User: The target is the archaeal UPF0147 protein GACE_1992, or possibly one domain of it: MNEVLETLDRIIHDDSVPRNVRKTAGEIKEDLLAGGDISLKAASAISILEDLSADPNLPMHVRTMIWNLVSNLERLTVQ

The starting binder is a nanobody: EVQLVESGGGLVQPGGSLRLSCAASGFHFRYFSMSWVRQAPGKGLEWVAVISTDSDEIDYVDSVKGRFTISRDNAKKSLYLQMNSLRAEDTAVYYCARIFEFSLEAPISDDIVRGQGTLVTVSS

In silico complex, binder last:
Amino acid sequence: MNEVLETLDRIIHDDSVPRNVRKTAGEIKEDLLAGGDISLKAASAISILEDLSADPNLPMHVRTMIWNLVSNLERLTVQ
Amino acid sequence: EVQLVESGGGLVQPGGSLRLSCAASGFHFRYFSMSWVRQAPGKGLEWVAVISTDSDEIDYVDSVKGRFTISRDNAKKSLYLQMNSLRAEDTAVYYCARIFEFSLEAPISDDIVRGQGTLVTVSS
């Protein structure tokens, strides 16, 4: 959890990251902090992030940041 | 299977109005900024308008400001362009496009995710 939140904060505050990606990271962070079924929330976040990372127009450094975030989120989906 | 399907184009007289619609499917529409781009006969793609994911940022190219309004409905996965006071130079195929960069100055990529387009003809 803490590693995921730290990664989300880095994305949210990085002006080199497209605005929609930064907003998405903020919404994922709020969703995770609201509690509830964390495994389900992480799986939903992964699905959204995979759509973003699949676009050929996404800058490479942002794709790498998203893949690192997805890797951390996958740990939250295992029970 | 990302799909963007534009509609609402047609023939209209100068000074007239049209409303374009775009139906999106196959992706999480709400999390992408969107744009209308157009291609006039014999010309390249040009930006028309951009809208952020939650509509809190909107911008237009100078030639359409005050005449065109971009909007979106995330619940319906739809993008719209209200076109008023149409001019002959607005004649083009209009495309609904999915974007990352919120900029009207960047070159439009040939790989931009867009639909098949809808033709708008403004002629007397």

How does it sit on the target?

Advisor: Every structure and outcome here is a model's prediction, plausible but untested by experiment. Numbering runs sequentially along each chain, without an antibody scheme.

The binder's CDR1 lies against the target's helices. Its His28 rests on Ser47, Ile48 and Asp51, its Tyr31 on Thr24 and Ile48, and its Phe32 on Asp51 and Leu52, while its Arg30 pairs with Glu27. In CDR2, Thr53 touches target Asn20, Asp54 and Asp56 pair with target Lys23, and Glu57 with target Arg19. CDR3 sets Phe100 among target Pro18, Val21, Leu52, Asp55, Asn57 and Leu58, where helices meet loops. Nearby, binder Arg98 pairs with target Asp55, and binder Ser109 and Asp111 hydrogen-bond to target Asn57.

User: Does changing the binder's phenylalanine 100 to arginine enhance binding?

Advisor: No, it greatly reduces predicted binding. The mutant has no reliable placement on the target. The ring it replaces lies against several nonpolar side chains, which probably make poor surroundings for a charge.

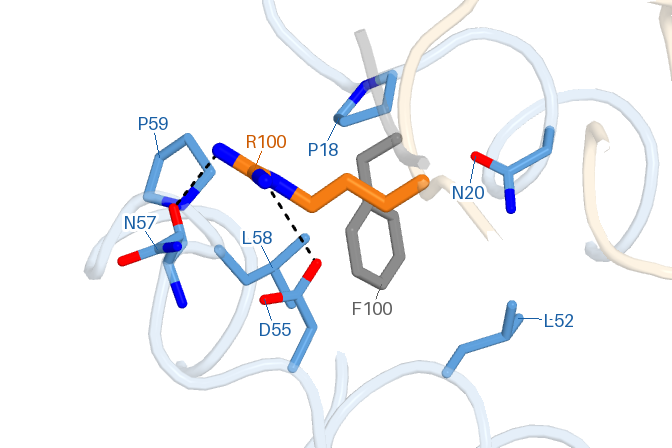
Phenylalanine 100 to arginine, with the old side chain gray, the new one orange, and target residues including Pro18, Asp55 and Leu58 blue. Throughout, dashed lines are the polar contacts of just the one model drawn; some don't hold up in repeat predictions, and the text doesn't count them.

User: Up, down, or flat: how does phenylalanine 100 to tyrosine affect binding?

Advisor: Down, in the prediction. Tyrosine keeps target Pro18, Asp55, Asn57 and Leu58 but loses Val21 and Leu52, and binder Asp111 loses its backbone hydrogen bond to target Asn57. The added hydroxyl may keep the ring from settling into the nonpolar patch.

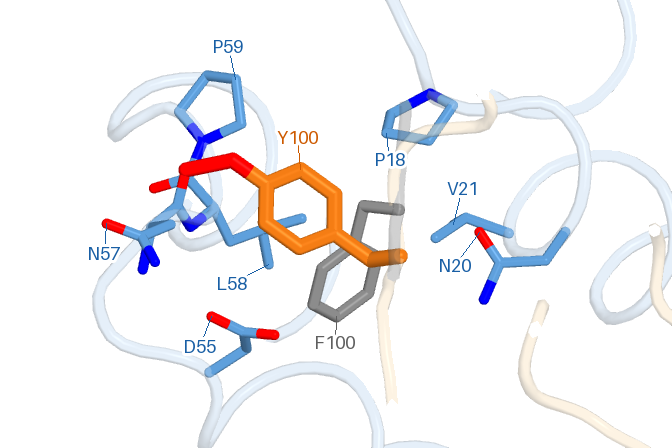
Phenylalanine 100 to tyrosine, beside target Pro18, Val21, Asn57 and Leu58.

User: With glutamate 105 to serine, is binding tightened or loosened?

Advisor: Seemingly neither, as modelled. This CDR3 position makes no lasting contact with the target in either form, so its charge appears to matter little. The starting sequence remains the working design.

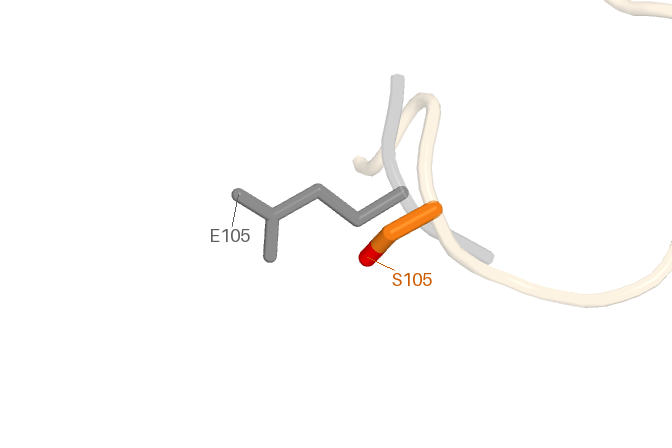
Glutamate 105 to serine, with no target residue close enough to draw.

User: Tell me whether the phenylalanine 100 to methionine mutant gains or loses affinity.

Advisor: It gains predicted affinity and becomes the working design. Methionine lies against target Asp55, Asn57 and Leu58, giving up Pro18, Val21 and Leu52. A flexible nonpolar chain is plausible here, but the contacts do not explain the gain.

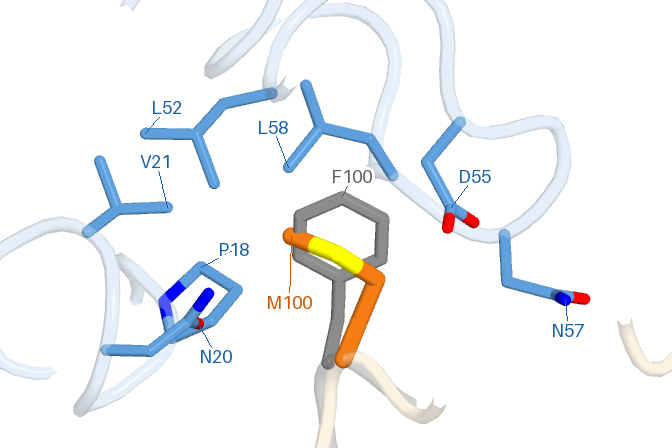
Phenylalanine 100 to methionine, beside target Asp55, Asn57 and Leu58.

User: Does threonine 53 to aspartate enhance binding?

Advisor: No, modelled binding falls sharply. This CDR2 residue trades its contact with target Asn20 for a salt bridge to Lys23, but also brings a negative charge near the target's Glu27. Repulsion and lost packing probably outweigh the new pairing.

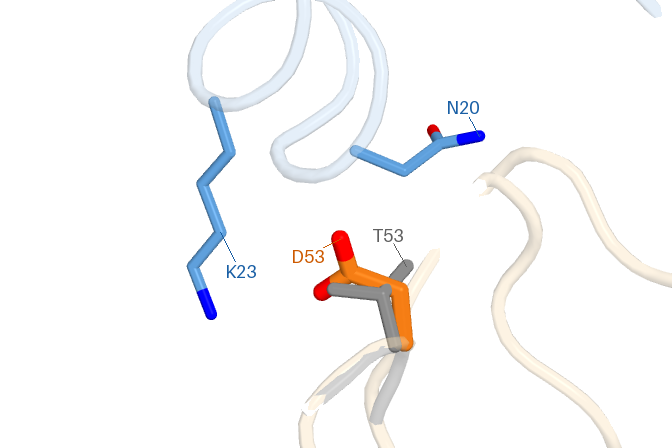
Threonine 53 to aspartate, beside target Asn20 and Lys23.

User: Up, down, or flat for phenylalanine 32 to tyrosine together with aspartate 54 to asparagine?

Advisor: Down, by a large predicted margin. Binder Tyr32 keeps the old packing and adds hydrogen bonds to target Asp51, but binder His28 loses a hydrogen bond to that aspartate and its packing against target Ser47. The now neutral Asn54 only grazes target Lys23, ending that salt bridge. Either edit, or both, could be responsible.

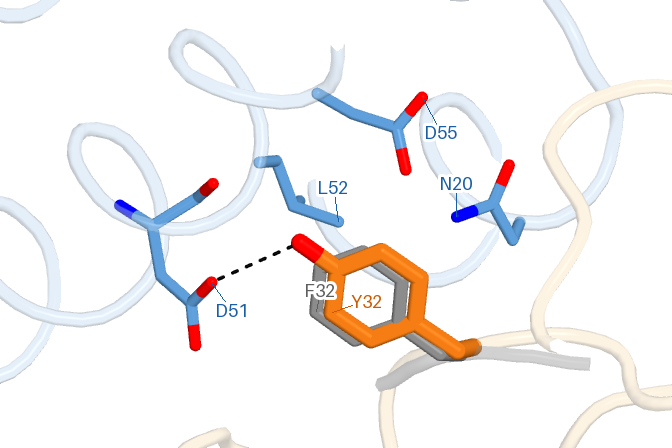
Phenylalanine 32 to tyrosine, beside target Asp51 and Leu52.

User: With phenylalanine 27 to asparagine and phenylalanine 102 to leucine, is binding tightened or loosened?

Advisor: Tightened, by the look of the prediction, and both edits join the working design. In CDR1, Phe27 only brushes target Asp51, and Asn27 makes no persistent contact. Position 102, in CDR3, makes none before or after.

The changes appear elsewhere. Binder Arg98 gains a salt bridge to target Asp51, Met100 reaches target Pro18, and Asp111 meets target Pro56. Meanwhile, binder His28 loses its backbone hydrogen bond to target Asp51, and Glu57 its packing against target Arg19. The loops may be settling differently, though neither edit can be credited alone.

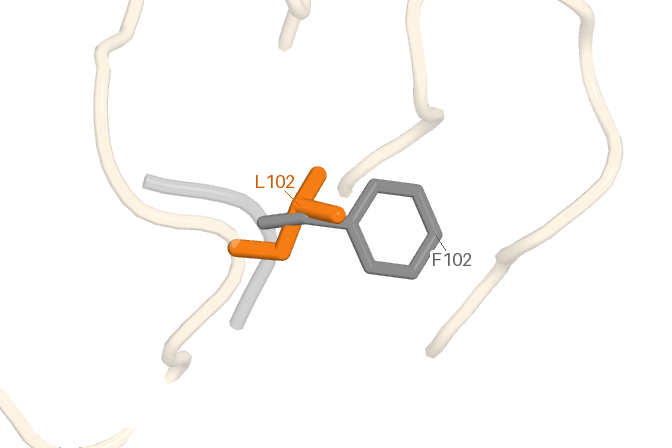
Phenylalanine 102 to leucine, with no target residue near enough to show.

User: Does the methionine 100 to glutamate mutant gain or lose affinity?

Advisor: It loses a great deal of predicted affinity. Methionine rests on target Pro18, Asp55 and Leu58, whereas glutamate leaves the binder without a dependable pose. A carboxylate probably suits neither the nonpolar neighbours nor the acidic Asp55.

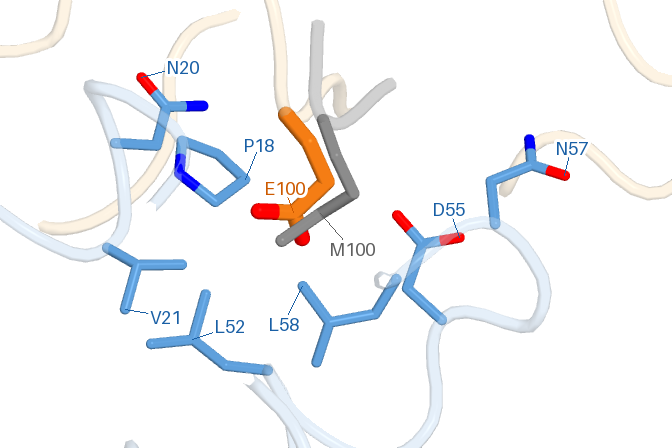
Methionine 100 to glutamate, beside target Pro18, Asp55 and Leu58.

User: Does methionine 100 to phenylalanine enhance binding?

Advisor: Yes, it enhances computed binding, so phenylalanine returns to the working design. The ring keeps methionine's contacts and adds target Asn20, Val21 and Asn57. That broader coverage seems to outweigh losing binder Asp56's salt bridge to target Lys23 and binder Glu101's contact with target Pro18. The earlier preference is reversed with Asn27 and Leu102 present, so the better side chain here depends on the rest of the binder.

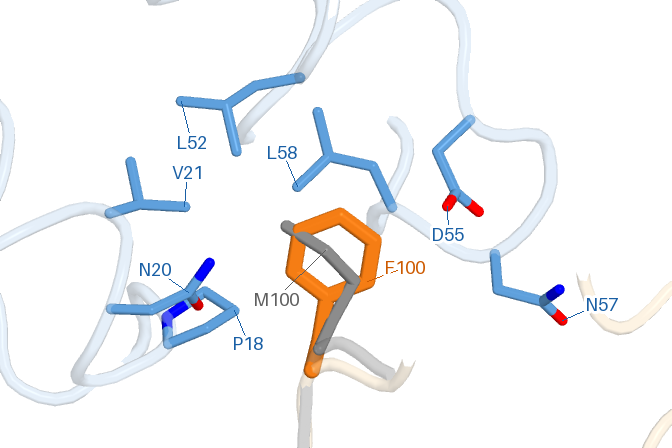
Methionine 100 to phenylalanine, beside target Pro18, Asn20, Val21 and Asn57.

User: Up, down, or flat: what do aspartate 54 to asparagine and phenylalanine 100 to aspartate do together?

Advisor: Down, steeply, according to the model, and no convincing bound arrangement emerges. Binder Asp54 hardly reaches target Lys23 in the working design, while Phe100 is extensively packed. Replacing the ring with a charge is therefore the likelier cause, although this mutant does not separate the edits.

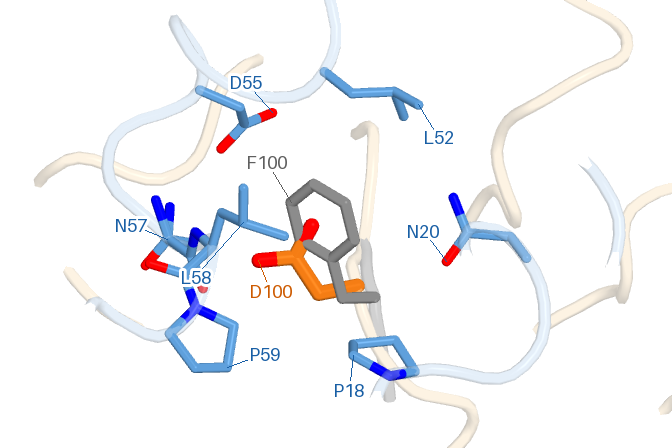
Phenylalanine 100 to aspartate, laid onto the earlier design's pose beside target Pro18, Asp55 and Leu58.

User: With phenylalanine 100 to leucine, is binding tightened or loosened?

Advisor: Greatly loosened, as predicted. Leucine holds target Asp55, Asn57 and Leu58 but loses Pro18, Asn20 and Val21, although binder Glu101 picks up Pro18. Being nonpolar is apparently not enough. Methionine fares well with the same partners in an earlier design, so shape and context probably both matter.

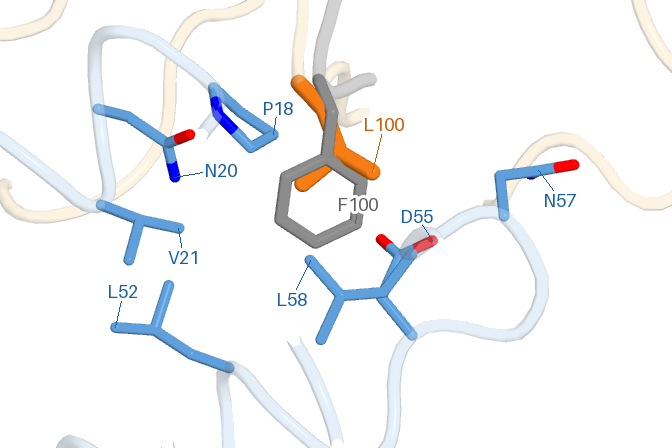
Phenylalanine 100 to leucine, beside target Pro18, Val21 and Leu58.

User: Tell me whether histidine 28 to tyrosine plus valine 113 to asparagine gains or loses affinity.

Advisor: It loses predicted affinity heavily, and the binder cannot be placed with confidence. In the working design, His28 hydrogen-bonds to target Ser47 and Asp51, while Val113 in CDR3 just skims target Asp55, Pro56 and Asn57. A larger ring may disrupt the histidine's bonds, but each edit's share is unknown.

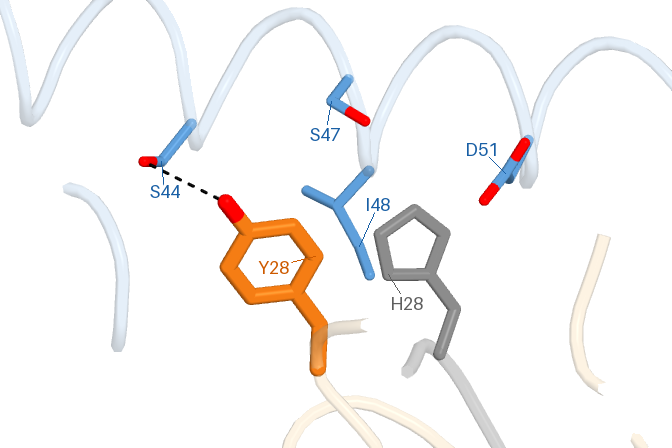
Histidine 28 to tyrosine, beside target Ser47, Ile48 and Asp51.

User: Does tyrosine 31 to aspartate enhance binding?

Advisor: No, it reduces expected binding. Aspartate keeps the backbone hydrogen bond to target Asn20 and the contact with Ile48, and swaps packing on Thr24 for a hydrogen bond. However, it sits near target Glu27, which probably repels it, and binder His28 loses its hydrogen bond to target Asp51.

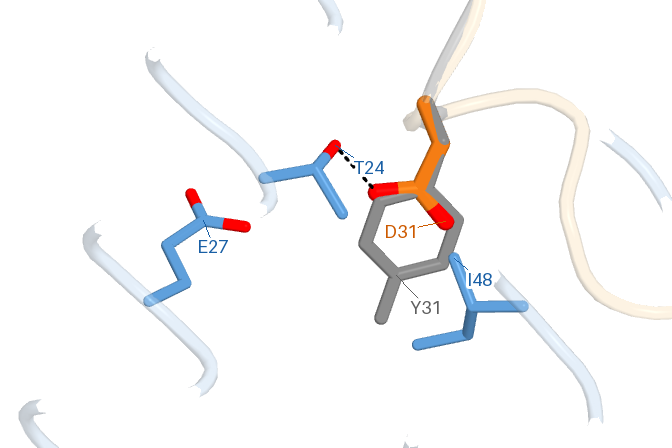
Tyrosine 31 to aspartate, beside target Thr24, Glu27 and Ile48.

User: Up, down, or flat for glutamate 105 to serine with aspartate 110 to glutamate?

Advisor: Flat, in the model. Neither CDR3 position engages the target consistently, before or after, which fits the lack of effect. The edits are not carried forward.

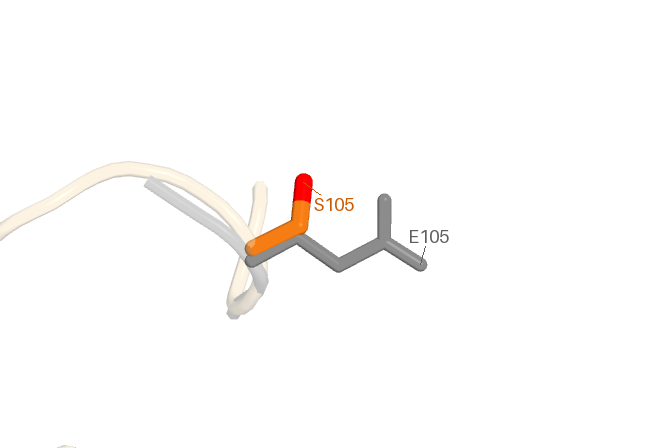
Glutamate 105 to serine, with no target residue within drawing range.

User: With tyrosine 31 to serine, is binding tightened or loosened?

Advisor: Loosened, going by the prediction. The backbone hydrogen bond to target Asn20 survives, but the packing against Thr24 and Ile48 disappears. Serine is probably too short to span that surface.

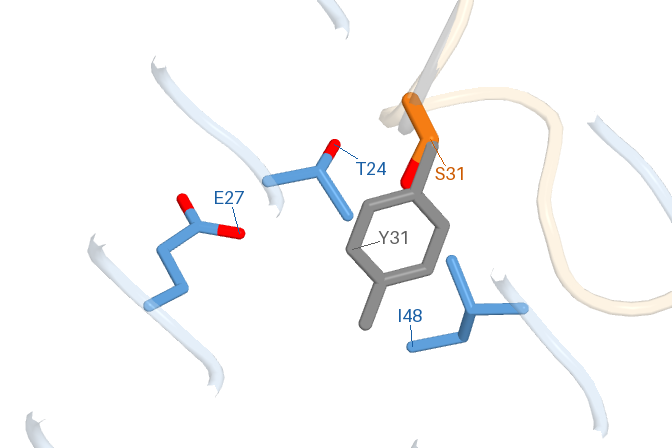
Tyrosine 31 to serine, beside target Thr24, Glu27 and Ile48.

User: Does the tyrosine 31 to lysine mutant gain or lose affinity?

Advisor: It loses computed affinity. Lysine retains the contacts with target Asn20 and Ile48 and adds a salt bridge to Glu27. Yet it gives up target Thr24, and binder Thr53 comes away from Asn20. Together with aspartate and serine, this suggests that the ring's broad packing is worth more than a new polar interaction.

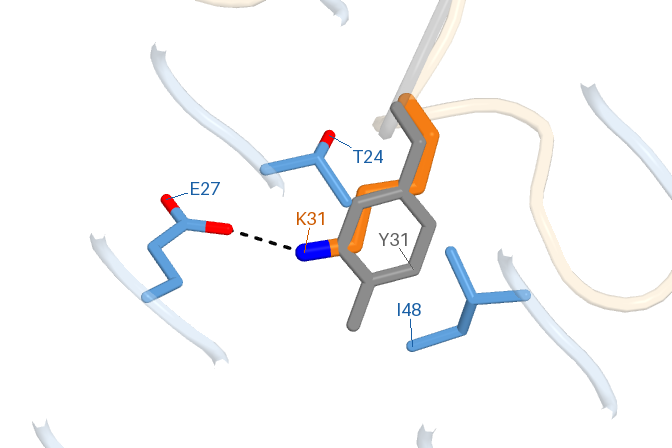
Tyrosine 31 to lysine, beside target Thr24, Glu27 and Ile48.

User: Does serine 33 to tyrosine enhance binding?

Advisor: No, predicted binding is much weaker. This CDR1 serine scarcely meets target Asn20, whereas tyrosine presses against Arg19 and Asn20, and binder Thr53 loses its own contact with Asn20. The added bulk may crowd an already occupied spot.

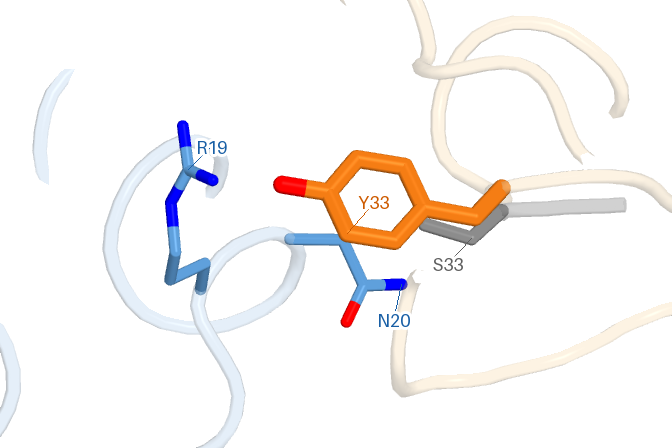
Serine 33 to tyrosine, beside target Arg19 and Asn20.

User: Up, down, or flat: how does histidine 28 to leucine affect binding?

Advisor: Far down, as modelled. Leucine still touches target Ile48 and Asp51, but its side chain cannot make the hydrogen bonds to Ser47 and Asp51. Binder Phe32 also loses contact with target Asp51. This stretch of helix seems to need a polar partner.

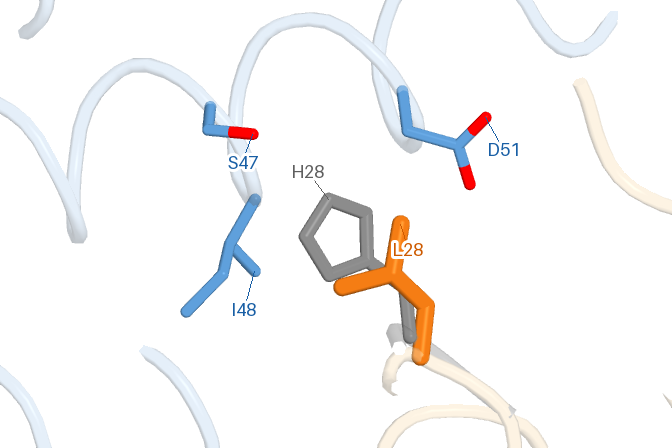
Histidine 28 to leucine, beside target Ser47, Ile48 and Asp51.

User: Which design comes out best overall?

Advisor: The working design, which differs from the start only by phenylalanine 27 to asparagine and phenylalanine 102 to leucine. Its predicted binding is far better than the start's, and its interface is modelled with confidence.

Its sequence is: EVQLVESGGGLVQPGGSLRLSCAASGNHFRYFSMSWVRQAPGKGLEWVAVISTDSDEIDYVDSVKGRFTISRDNAKKSLYLQMNSLRAEDTAVYYCARIFELSLEAPISDDIVRGQGTLVTVSS

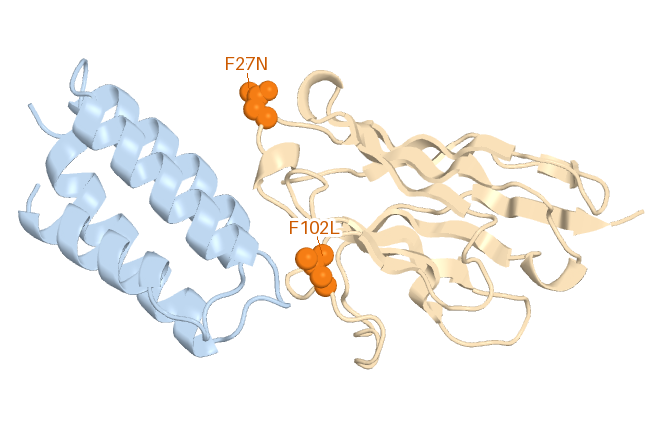
The whole final complex, with the target pale blue, the binder pale orange, and side chains that differ from the start as orange spheres.

User: What does this target want from a binder?

Advisor: The predictions favor an uncharged, well-fitting side chain at binder position 100, against the target patch around Pro18, Val21 and Leu58. Phenylalanine does best alongside Asn27 and Leu102, a pair that seems to help indirectly, while methionine does better without them. In CDR1, they favor histidine at 28 to hydrogen-bond with target Ser47 and Asp51, and tyrosine at 31 to cover target Thr24 and Ile48. The best design also keeps Phe32 against target Leu52, with salt bridges from binder Arg30, Glu57 and Arg98 to target Glu27, Arg19 and the Asp51 and Asp55 pair, respectively, though none of these is edited alone.

The predictions argue against a charge, leucine or tyrosine at binder position 100, bulk at 33, and acidic residues at 31 or 53, near target Glu27. A new salt bridge or hydrogen bond does not appear to be worth disturbing the packing already in place.